Q: The target is a cyclic nucleotide-binding domain-containing protein from Desulfosarcina: MESAASIPLTDRILHLKNIEIFADLSVNELAAVASVTQEAFFDAGDVVFREGDHGDTLFLILDGDVAVIKDCNVDKAIELDSIGAGDYFGEMALFGDDRRSATIQVKNEARFLTLHKLELQEIVREYPQIALHVCRVLSMRIRRLHGKISDHSC

The starting minibinder is: DLERYLREFEPRLREAVRRGASFREAFEALMDVYREEQGYVYDSIYLYFHQRLKRVYRELLREKEA

Modelled complex:
């Protein structure tokens, strides 16, 4: 945690609008989500969570890049993917108490907004359309992954 | 309680700084202790410790270099 001041609520709303999973929310819905987010800072090489840990937090990338790493109990880690600003990870935590299937390691200094699943659940009670928006985005992400598999498999 | 763990972890973090260990090395060792005692760790708890212990580590490192 750097000694820098916290991001004001209005700036958090703007950041959230740039994150795909929340881009279609109304201003009131964005403000509700923003009000429960917290900043987190990680240096290059830091691990955000490890394979096997329990997921309960959604991470929204404001700055920096992370590697998705699979460690099959061998000497070397295998980087499966790399994602950066404007993207998110840990979304499975929103809907279940799943163990993490991969390790997330910061490639360069990164800043996140974090959102605990219980706080999102409370917000969804007040703004149920948020759940529909999130489902739509996740559905489209699944479609994009199917496209990538088809391109590589064919 | 998480605050009790922080108090117990700080001396170990100070020793790690004295040895010249990196934050990542020291932090992962402390999280392994937590996992052993509690079974598993949630992202939110891992995050809680990471952010707070990183701050402590930087302060201790600054003191060592002064």
């Amino acid at each position: 945690m750097e000694s820098a001041a916290s991001i004001p609520l209005t700036d958090r709303i703007l950041h959230l609008k740039n994150i795909e999973i929340f881009a279609d929310l109304s201003v009131n819905e964005l403000a509700a989500v923003a009000s429960v987010t917290q900043e987190a800072f990680f240096d290059a090489g830091d691990v955000v969570f490890r394979e096997g840990d329990h997921g309960d937090t959604l991470f929204l990338i404001l700055d920096g890049d992370v590697a998705v790493i699979k460690d099959c109990n061998v000497d070397k880690a295998i980087e499966l993917d790399s994602i950066g600003a404007g993207d998110y990870f840990g979304e499975m935590a929103l809907f279940g108490d799943d163990r993490r299937s991969a390790t997330i390691q910061v490639k360069n200094e990164a800043r996140f907004l974090t959102l605990h699943k219980l706080e999102l659940q409370e917000i969804v009670r007040e703004y149920p359309q948020i759940a529909l928006h999130v489902c739509r985005v996740l559905s489209m992400r699944i479609r994009r992954l199917h496209g990538k598999i088809s391109d590589h498999s064919c | 309680d998480l605050e009790r763990y922080l108090r117990e972890f700080e001396p170990r973090l100070r020793e790690a700084v004295r040895r010249g260990a990196s934050f990542r090395e020291a932090f992962e060792a402390l999280m392994d202790v937590y996992r052993e005692e509690q079974g598993y760790v949630y992202d939110s708890i891992y995050l809680y410790f990471h952010q707070r212990l990183k701050r402590v580590y930087r302060e201790l490192l600054r003191e060592k270099e002064a």

A: Every verdict on binding here comes from a prediction, and the structures too are computed rather than measured.

Q: Binder Arg24, in helix 2, only grazes target Gly45 and Gln105. Should Arg24Ser be considered a downgrade from the starting design?

A: No, it is predicted to be essentially a lateral move. Serine grazes target Gly45 and Asp46, so one marginal contact seems to replace another. The starting design remains the parent, the best design so far, on which each mutant is built.

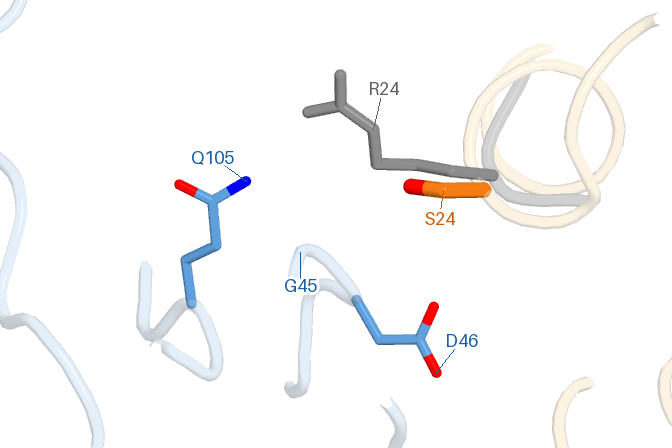
Arg24Ser with target Gly45, Asp46 and Gln105; close-ups show the old side chain in gray, the new one in orange and target residues in blue. Throughout, dashed lines are the polar contacts of just the one model drawn; the discussion ignores those that don't recur across predictions.

Q: Binder Lys54, in helix 3, forms salt bridges with target Asp43 and Asp46. Evaluate Lys54Arg: better binder, worse binder, or equivalent?

A: Equivalent in the model, so the parent stands. Arginine keeps the bridge to target Asp43 and trades the other for packing against target Phe41, which may even out.

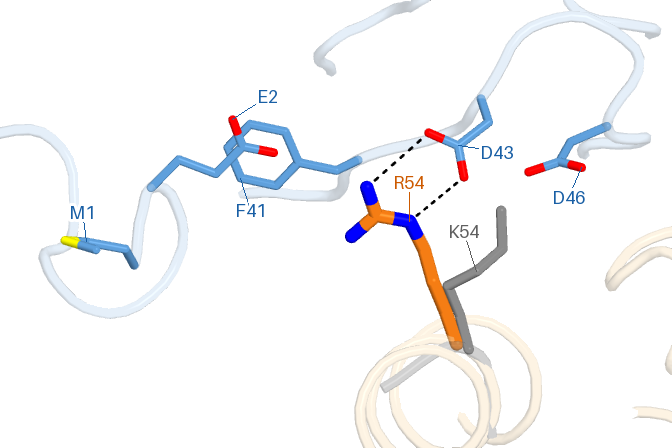
Lys54Arg with target Phe41, Asp43 and Asp46.

Q: Binder Leu47, in helix 3, rests against target Phe42 and Thr114. Does Leu47Gln gain or lose affinity?

A: It loses predicted affinity, and leucine stays. Glutamine touches target Phe59 but gives up both original contacts. A polar amide is probably a poor match for this largely nonpolar patch of strands.

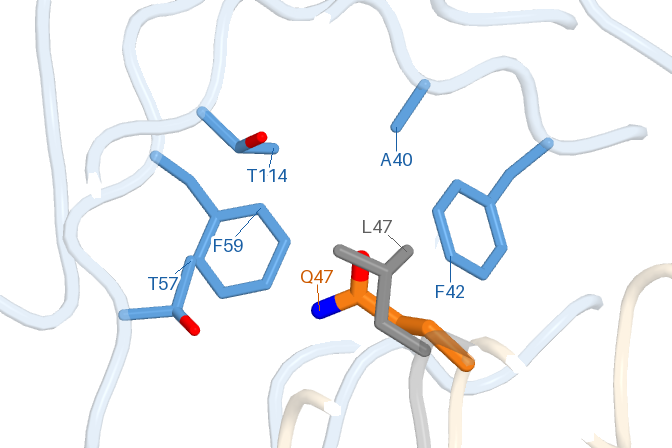
Leu47Gln with target Phe42, Phe59 and Thr114.

Q: Binder Val41, in a loop, lies against target Asp53 and shares a backbone hydrogen bond with target His54. In what direction, if any, does Val41Ile move binding?

A: Upward, by prediction, and this mutant becomes the parent. Isoleucine makes the same contacts, so they do not explain the gain. Its extra carbon may fill space a little better or steady the loop.

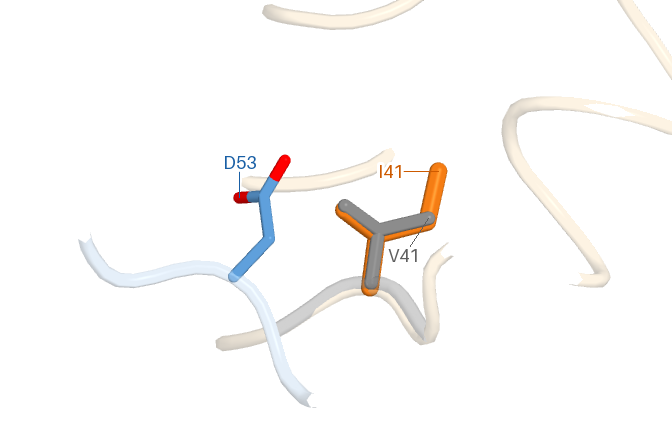
Val41Ile beside target Asp53.

Q: Binder Ile41 now holds those contacts with target Asp53 and His54. Is Ile41Glu a favourable change?

A: No, it is modelled as unfavourable, and isoleucine is kept. Glutamate loses the packing and the backbone bond, and only brushes target His54. The salt bridge from binder Arg35 to target Asp53 also disappears. A negative charge beside that aspartate plausibly pushes the loop away.

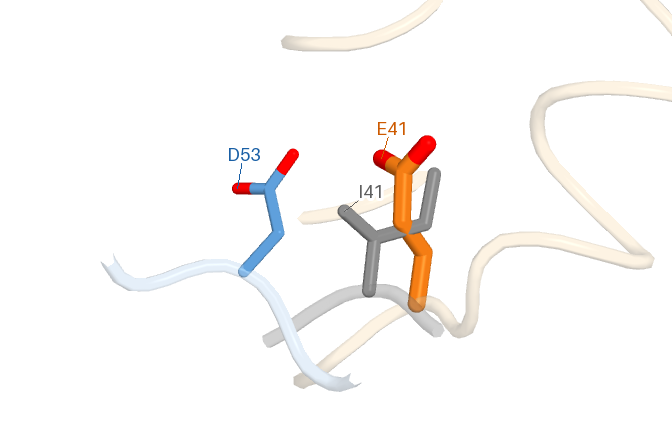
Ile41Glu beside target Asp53.

Q: Binder His50, in helix 3, sits against target Phe42 and hydrogen-bonds to target Asp46. What's the likely effect of His50Glu?

A: A large predicted loss in binding, so histidine stays. The mutant has no reliable placement on the target, leaving its contacts unknown. Presumably glutamate repels target Asp46 and cannot replace the ring's packing.

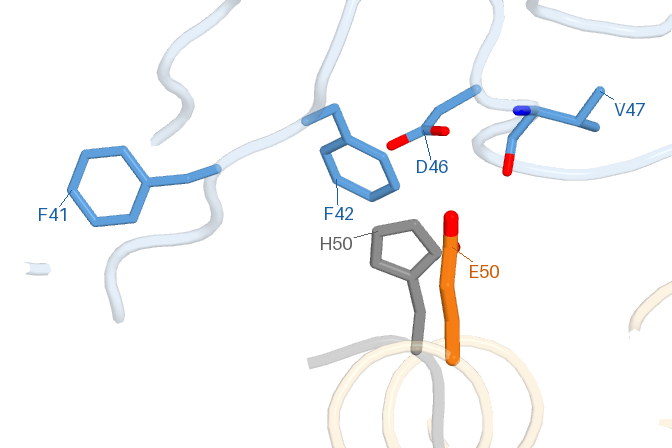
His50Glu with target Phe42 and Asp46.

Q: The binder's own Asp43, in helix 3, touches target Phe49 and Gly55, hydrogen-bonds with target His54, Asp56 and Thr57, and forms a salt bridge with target Arg100. It also lies near the like charge of target Asp56. Is Asp43Trp a downgrade from the parent?

A: Yes, a severe predicted downgrade, and the parent is unchanged. No trustworthy bound arrangement emerges. Tryptophan cannot pair with the arginine's charge and is probably too bulky for this closely bonded site.

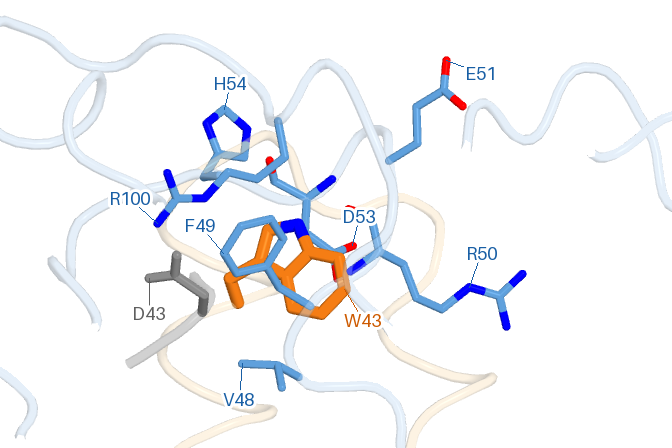
Asp43Trp, laid onto the parent's pose, with target Phe49, Asp53, His54 and Arg100.

Q: Binder Tyr40, in the loop, leans on target His54. Is Tyr40Ser a better binder, a worse binder, or equivalent?

A: Equivalent, as computed, so the change is not carried forward. Serine only skims target His54 and Arg99. Losing the ring at no clear cost suggests that its packing contributes little.

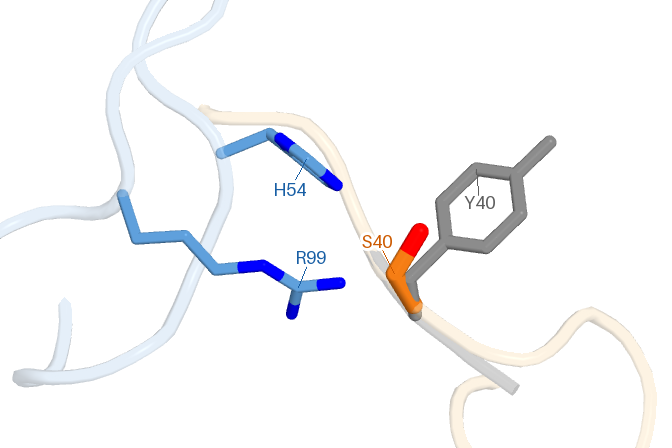
Tyr40Ser with target His54 and Arg99.

Q: Binder Ser44, in helix 3, hydrogen-bonds to target Asp56 through both backbone and side chain. Tell me whether Ser44Ile gains or loses affinity.

A: It loses a great deal of predicted affinity, and serine stays. The model cannot place this mutant with confidence. Isoleucine has no hydroxyl to offer the aspartate, and its branched bulk may obstruct the backbone bond too.

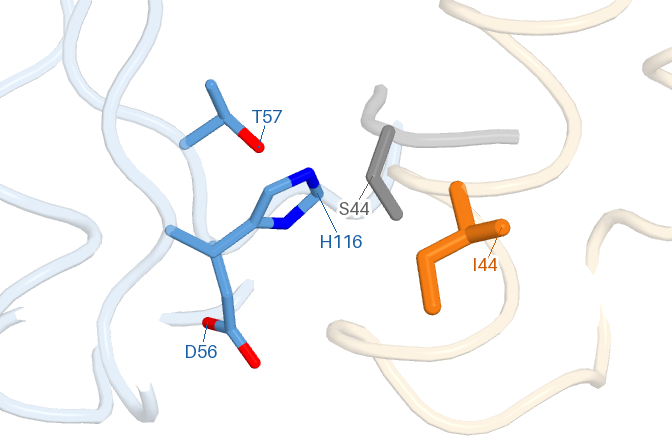
Ser44Ile with target Asp56, Thr57 and His116.

Q: Binder Tyr46, in helix 3, lies across target Val47 and Val48. Which way, if at all, does Tyr46Arg move binding?

A: Upward in the prediction, making Val41Ile + Tyr46Arg the parent. Arginine still touches both valines, adds hydrogen bonds to their backbones and reaches target Phe49. The likely advantage is a long side chain that packs along this target loop while its tip donates bonds to backbone carbonyls.

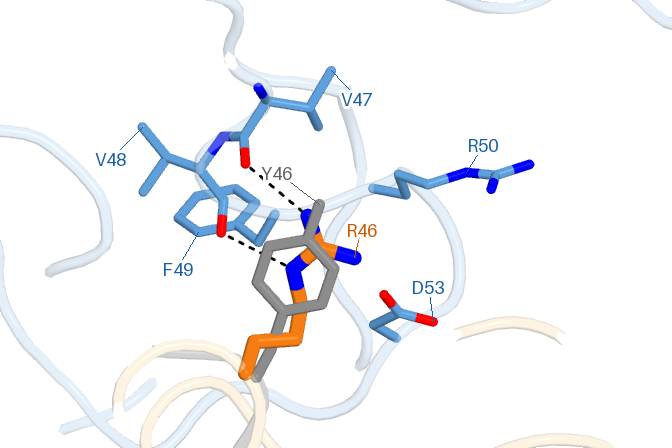
Tyr46Arg with target Val47, Val48 and Phe49.

Q: Binder Glu28, in helix 2, forms a salt bridge with target Arg50. Could you say whether Glu28Asp is favourable?

A: It is predicted to be unfavourable, so glutamate remains. Aspartate keeps the bridge, but binder Asp32 loses its own bridge to target Arg50, and binder Asp43 loses contacts with target Thr57. The shorter side chain may hold its partner only by shifting the surrounding interface.

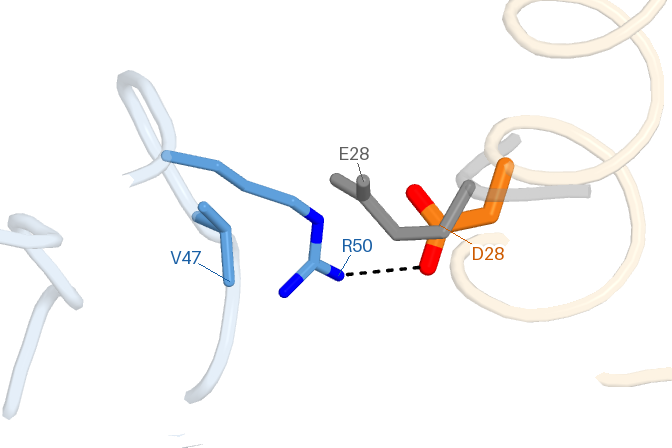
Glu28Asp with target Val47 and Arg50.

Q: Binder Arg58, in helix 3, makes a salt bridge with target Asp43. What effect is expected from Arg58Glu?

A: Likely no real change in predicted binding, and the parent stands. Glutamate replaces the bridge with a like charge near that aspartate, so the contacts alone do not explain the tolerance. Water may screen the charges here.

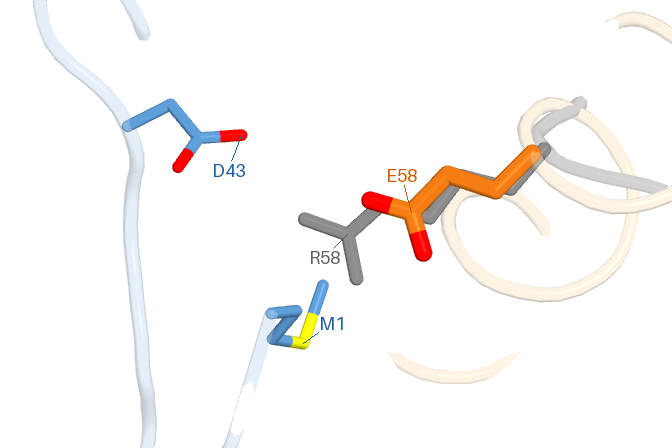
Arg58Glu with target Met1 and Asp43.

Q: In the current parent, binder Arg24 lightly brushes target Gly45, Asp46, Val47 and Gln105. Should Arg24Ser count as a downgrade in this setting?

A: No, a predicted upgrade, and it joins the parent. Serine now hydrogen-bonds to the backbones of target Gly45 and Asp46 and to that aspartate's side chain, while binder Glu28 gains packing against target Val47. The same change is neutral in the starting design, so Val41Ile + Tyr46Arg may seat the binder where a short side chain can make these bonds.

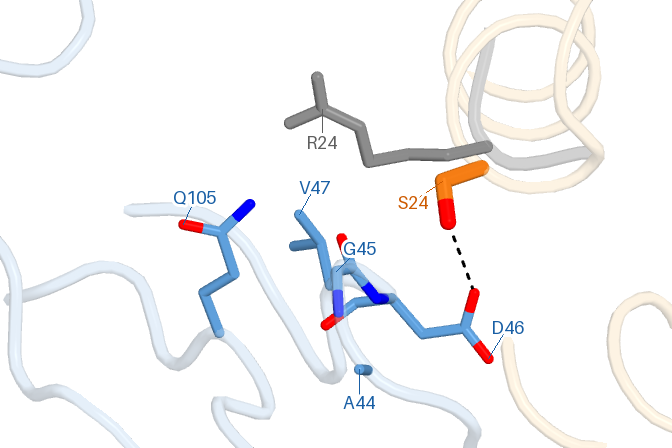
Arg24Ser with target Gly45, Asp46, Val47 and Gln105.

Q: Binder Leu47 now nestles against target Phe42, Phe59 and Thr114. Evaluate Leu47Arg: better, worse, or equivalent?

A: A worse binder in the model, so leucine is retained. Arginine hydrogen-bonds to target Thr57 and touches target Phe59 and Thr114, while binder Ser24 loses its bonds to target Asp46. Like glutamine, arginine gives up target Phe42, which suggests that this patch prefers a hydrophobic partner.

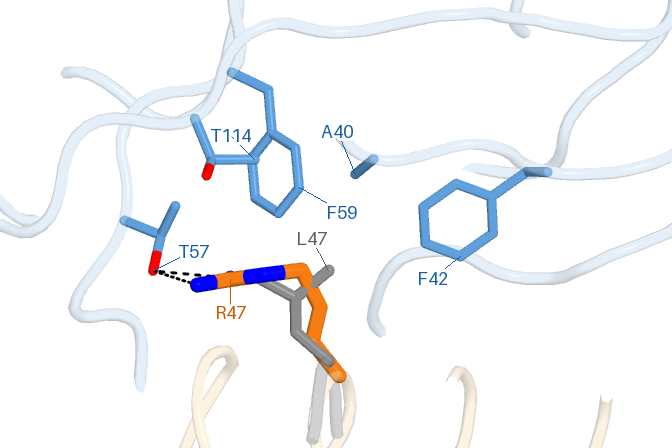
Leu47Arg with target Phe42, Thr57, Phe59 and Thr114.

Q: Binder Ser44 still has its hydrogen bonds to target Asp56. Does Ser44Phe gain or lose affinity?

A: Predicted affinity falls steeply, and the parent keeps serine. Phenylalanine finds no stable contact with the target. Although some contacts appear elsewhere, binder Ser24 loses its bonds to target Asp46 and binder Ile41 its packing against target Asp53. As with isoleucine at position 44, the probable cause is bulk in place of a small hydrogen-bond donor.

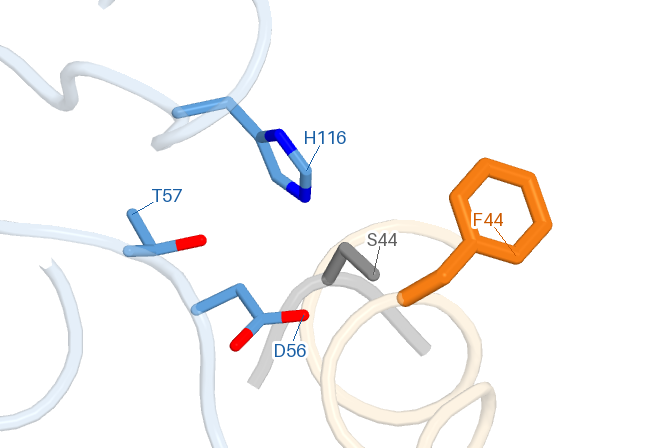
Ser44Phe with target Asp56, Thr57 and His116.

Q: Binder Phe23, in helix 2, makes only glancing contact with target Asp46. In what direction, if any, does Phe23Leu move binding?

A: Sharply downward, as modelled, so phenylalanine stays. Leucine has no lasting target contact, binder Ser24 loses its bonds to target Asp46, and binder Glu28 comes off target Val47. The ring's own target contact hardly explains so large a loss; it may instead support the binder's fold and position helix 2.

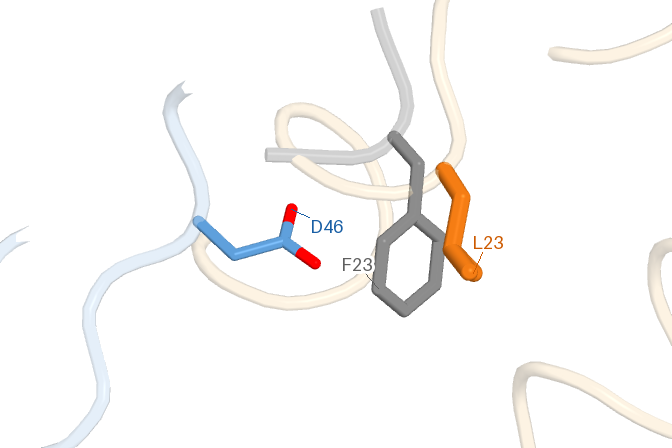
Phe23Leu with target Asp46.

Q: Binder Arg46 hydrogen-bonds to the backbones of target Val47 and Val48 and rests on target Phe49. Is the reversion Arg46Tyr favourable?

A: No, it is predicted to be strongly unfavourable, and arginine stays. Tyrosine touches both valines without the backbone bonds. Binder Ser24 again loses its bonds to target Asp46, and binder Glu28 its packing against target Val47. This fits the idea that the arginine helps hold helix 2 in position against the target.

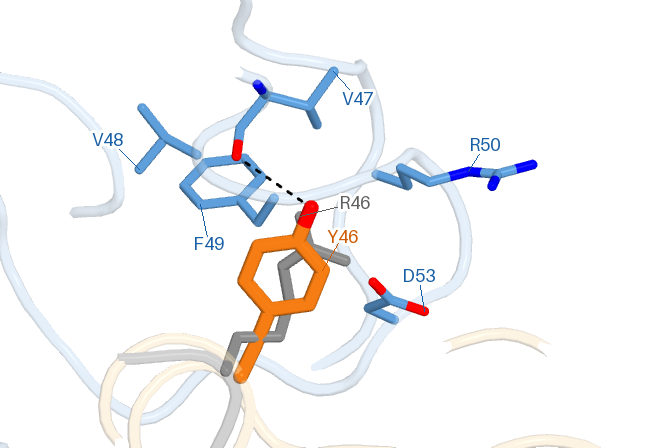
Arg46Tyr with target Val47, Val48 and Phe49.

Q: Which design is best overall?

A: Arg24Ser + Val41Ile + Tyr46Arg, which is predicted to bind far better than the starting design and has a confidently modelled interface. Its sequence is: DLERYLREFEPRLREAVRRGASFSEAFEALMDVYREEQGYIYDSIRLYFHQRLKRVYRELLREKEA

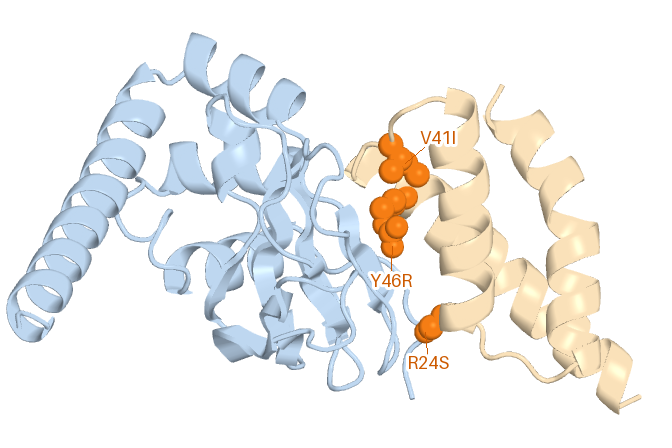
The whole final complex, with the target in pale blue, the binder in pale orange and the side chains that differ from the start as orange spheres.

Q: What does this target want from a binder?

A: The predictions favour hydrogen bonds to the target's loops alongside nonpolar packing on its strands. Binder Asp43 and Ser44 appear central: a small acid to meet target Arg100 and the nearby backbone, and a small hydroxyl for target Asp56. Binder position 46 does better with arginine, which bonds to the backbone of target Val47 and Val48. Serine at binder position 24 adds bonds to target Gly45 and Asp46 once Val41Ile + Tyr46Arg is present.

For packing, the models favour binder Ile41 against target Asp53, binder Leu47 on the patch around target Phe42, and binder His50 touching that ring while bonding to target Asp46. They also favour keeping binder Glu28, apparently for its reach, and binder Phe23, perhaps for structural support. Binder positions 40, 54 and 58 each tolerate the one change tried.

On the binder, the predictions argue against bulky hydrophobic residues at 43 or 44, glutamate at 41 or 50 beside the target's aspartates, polar or charged residues at 47, and a return to tyrosine at 46.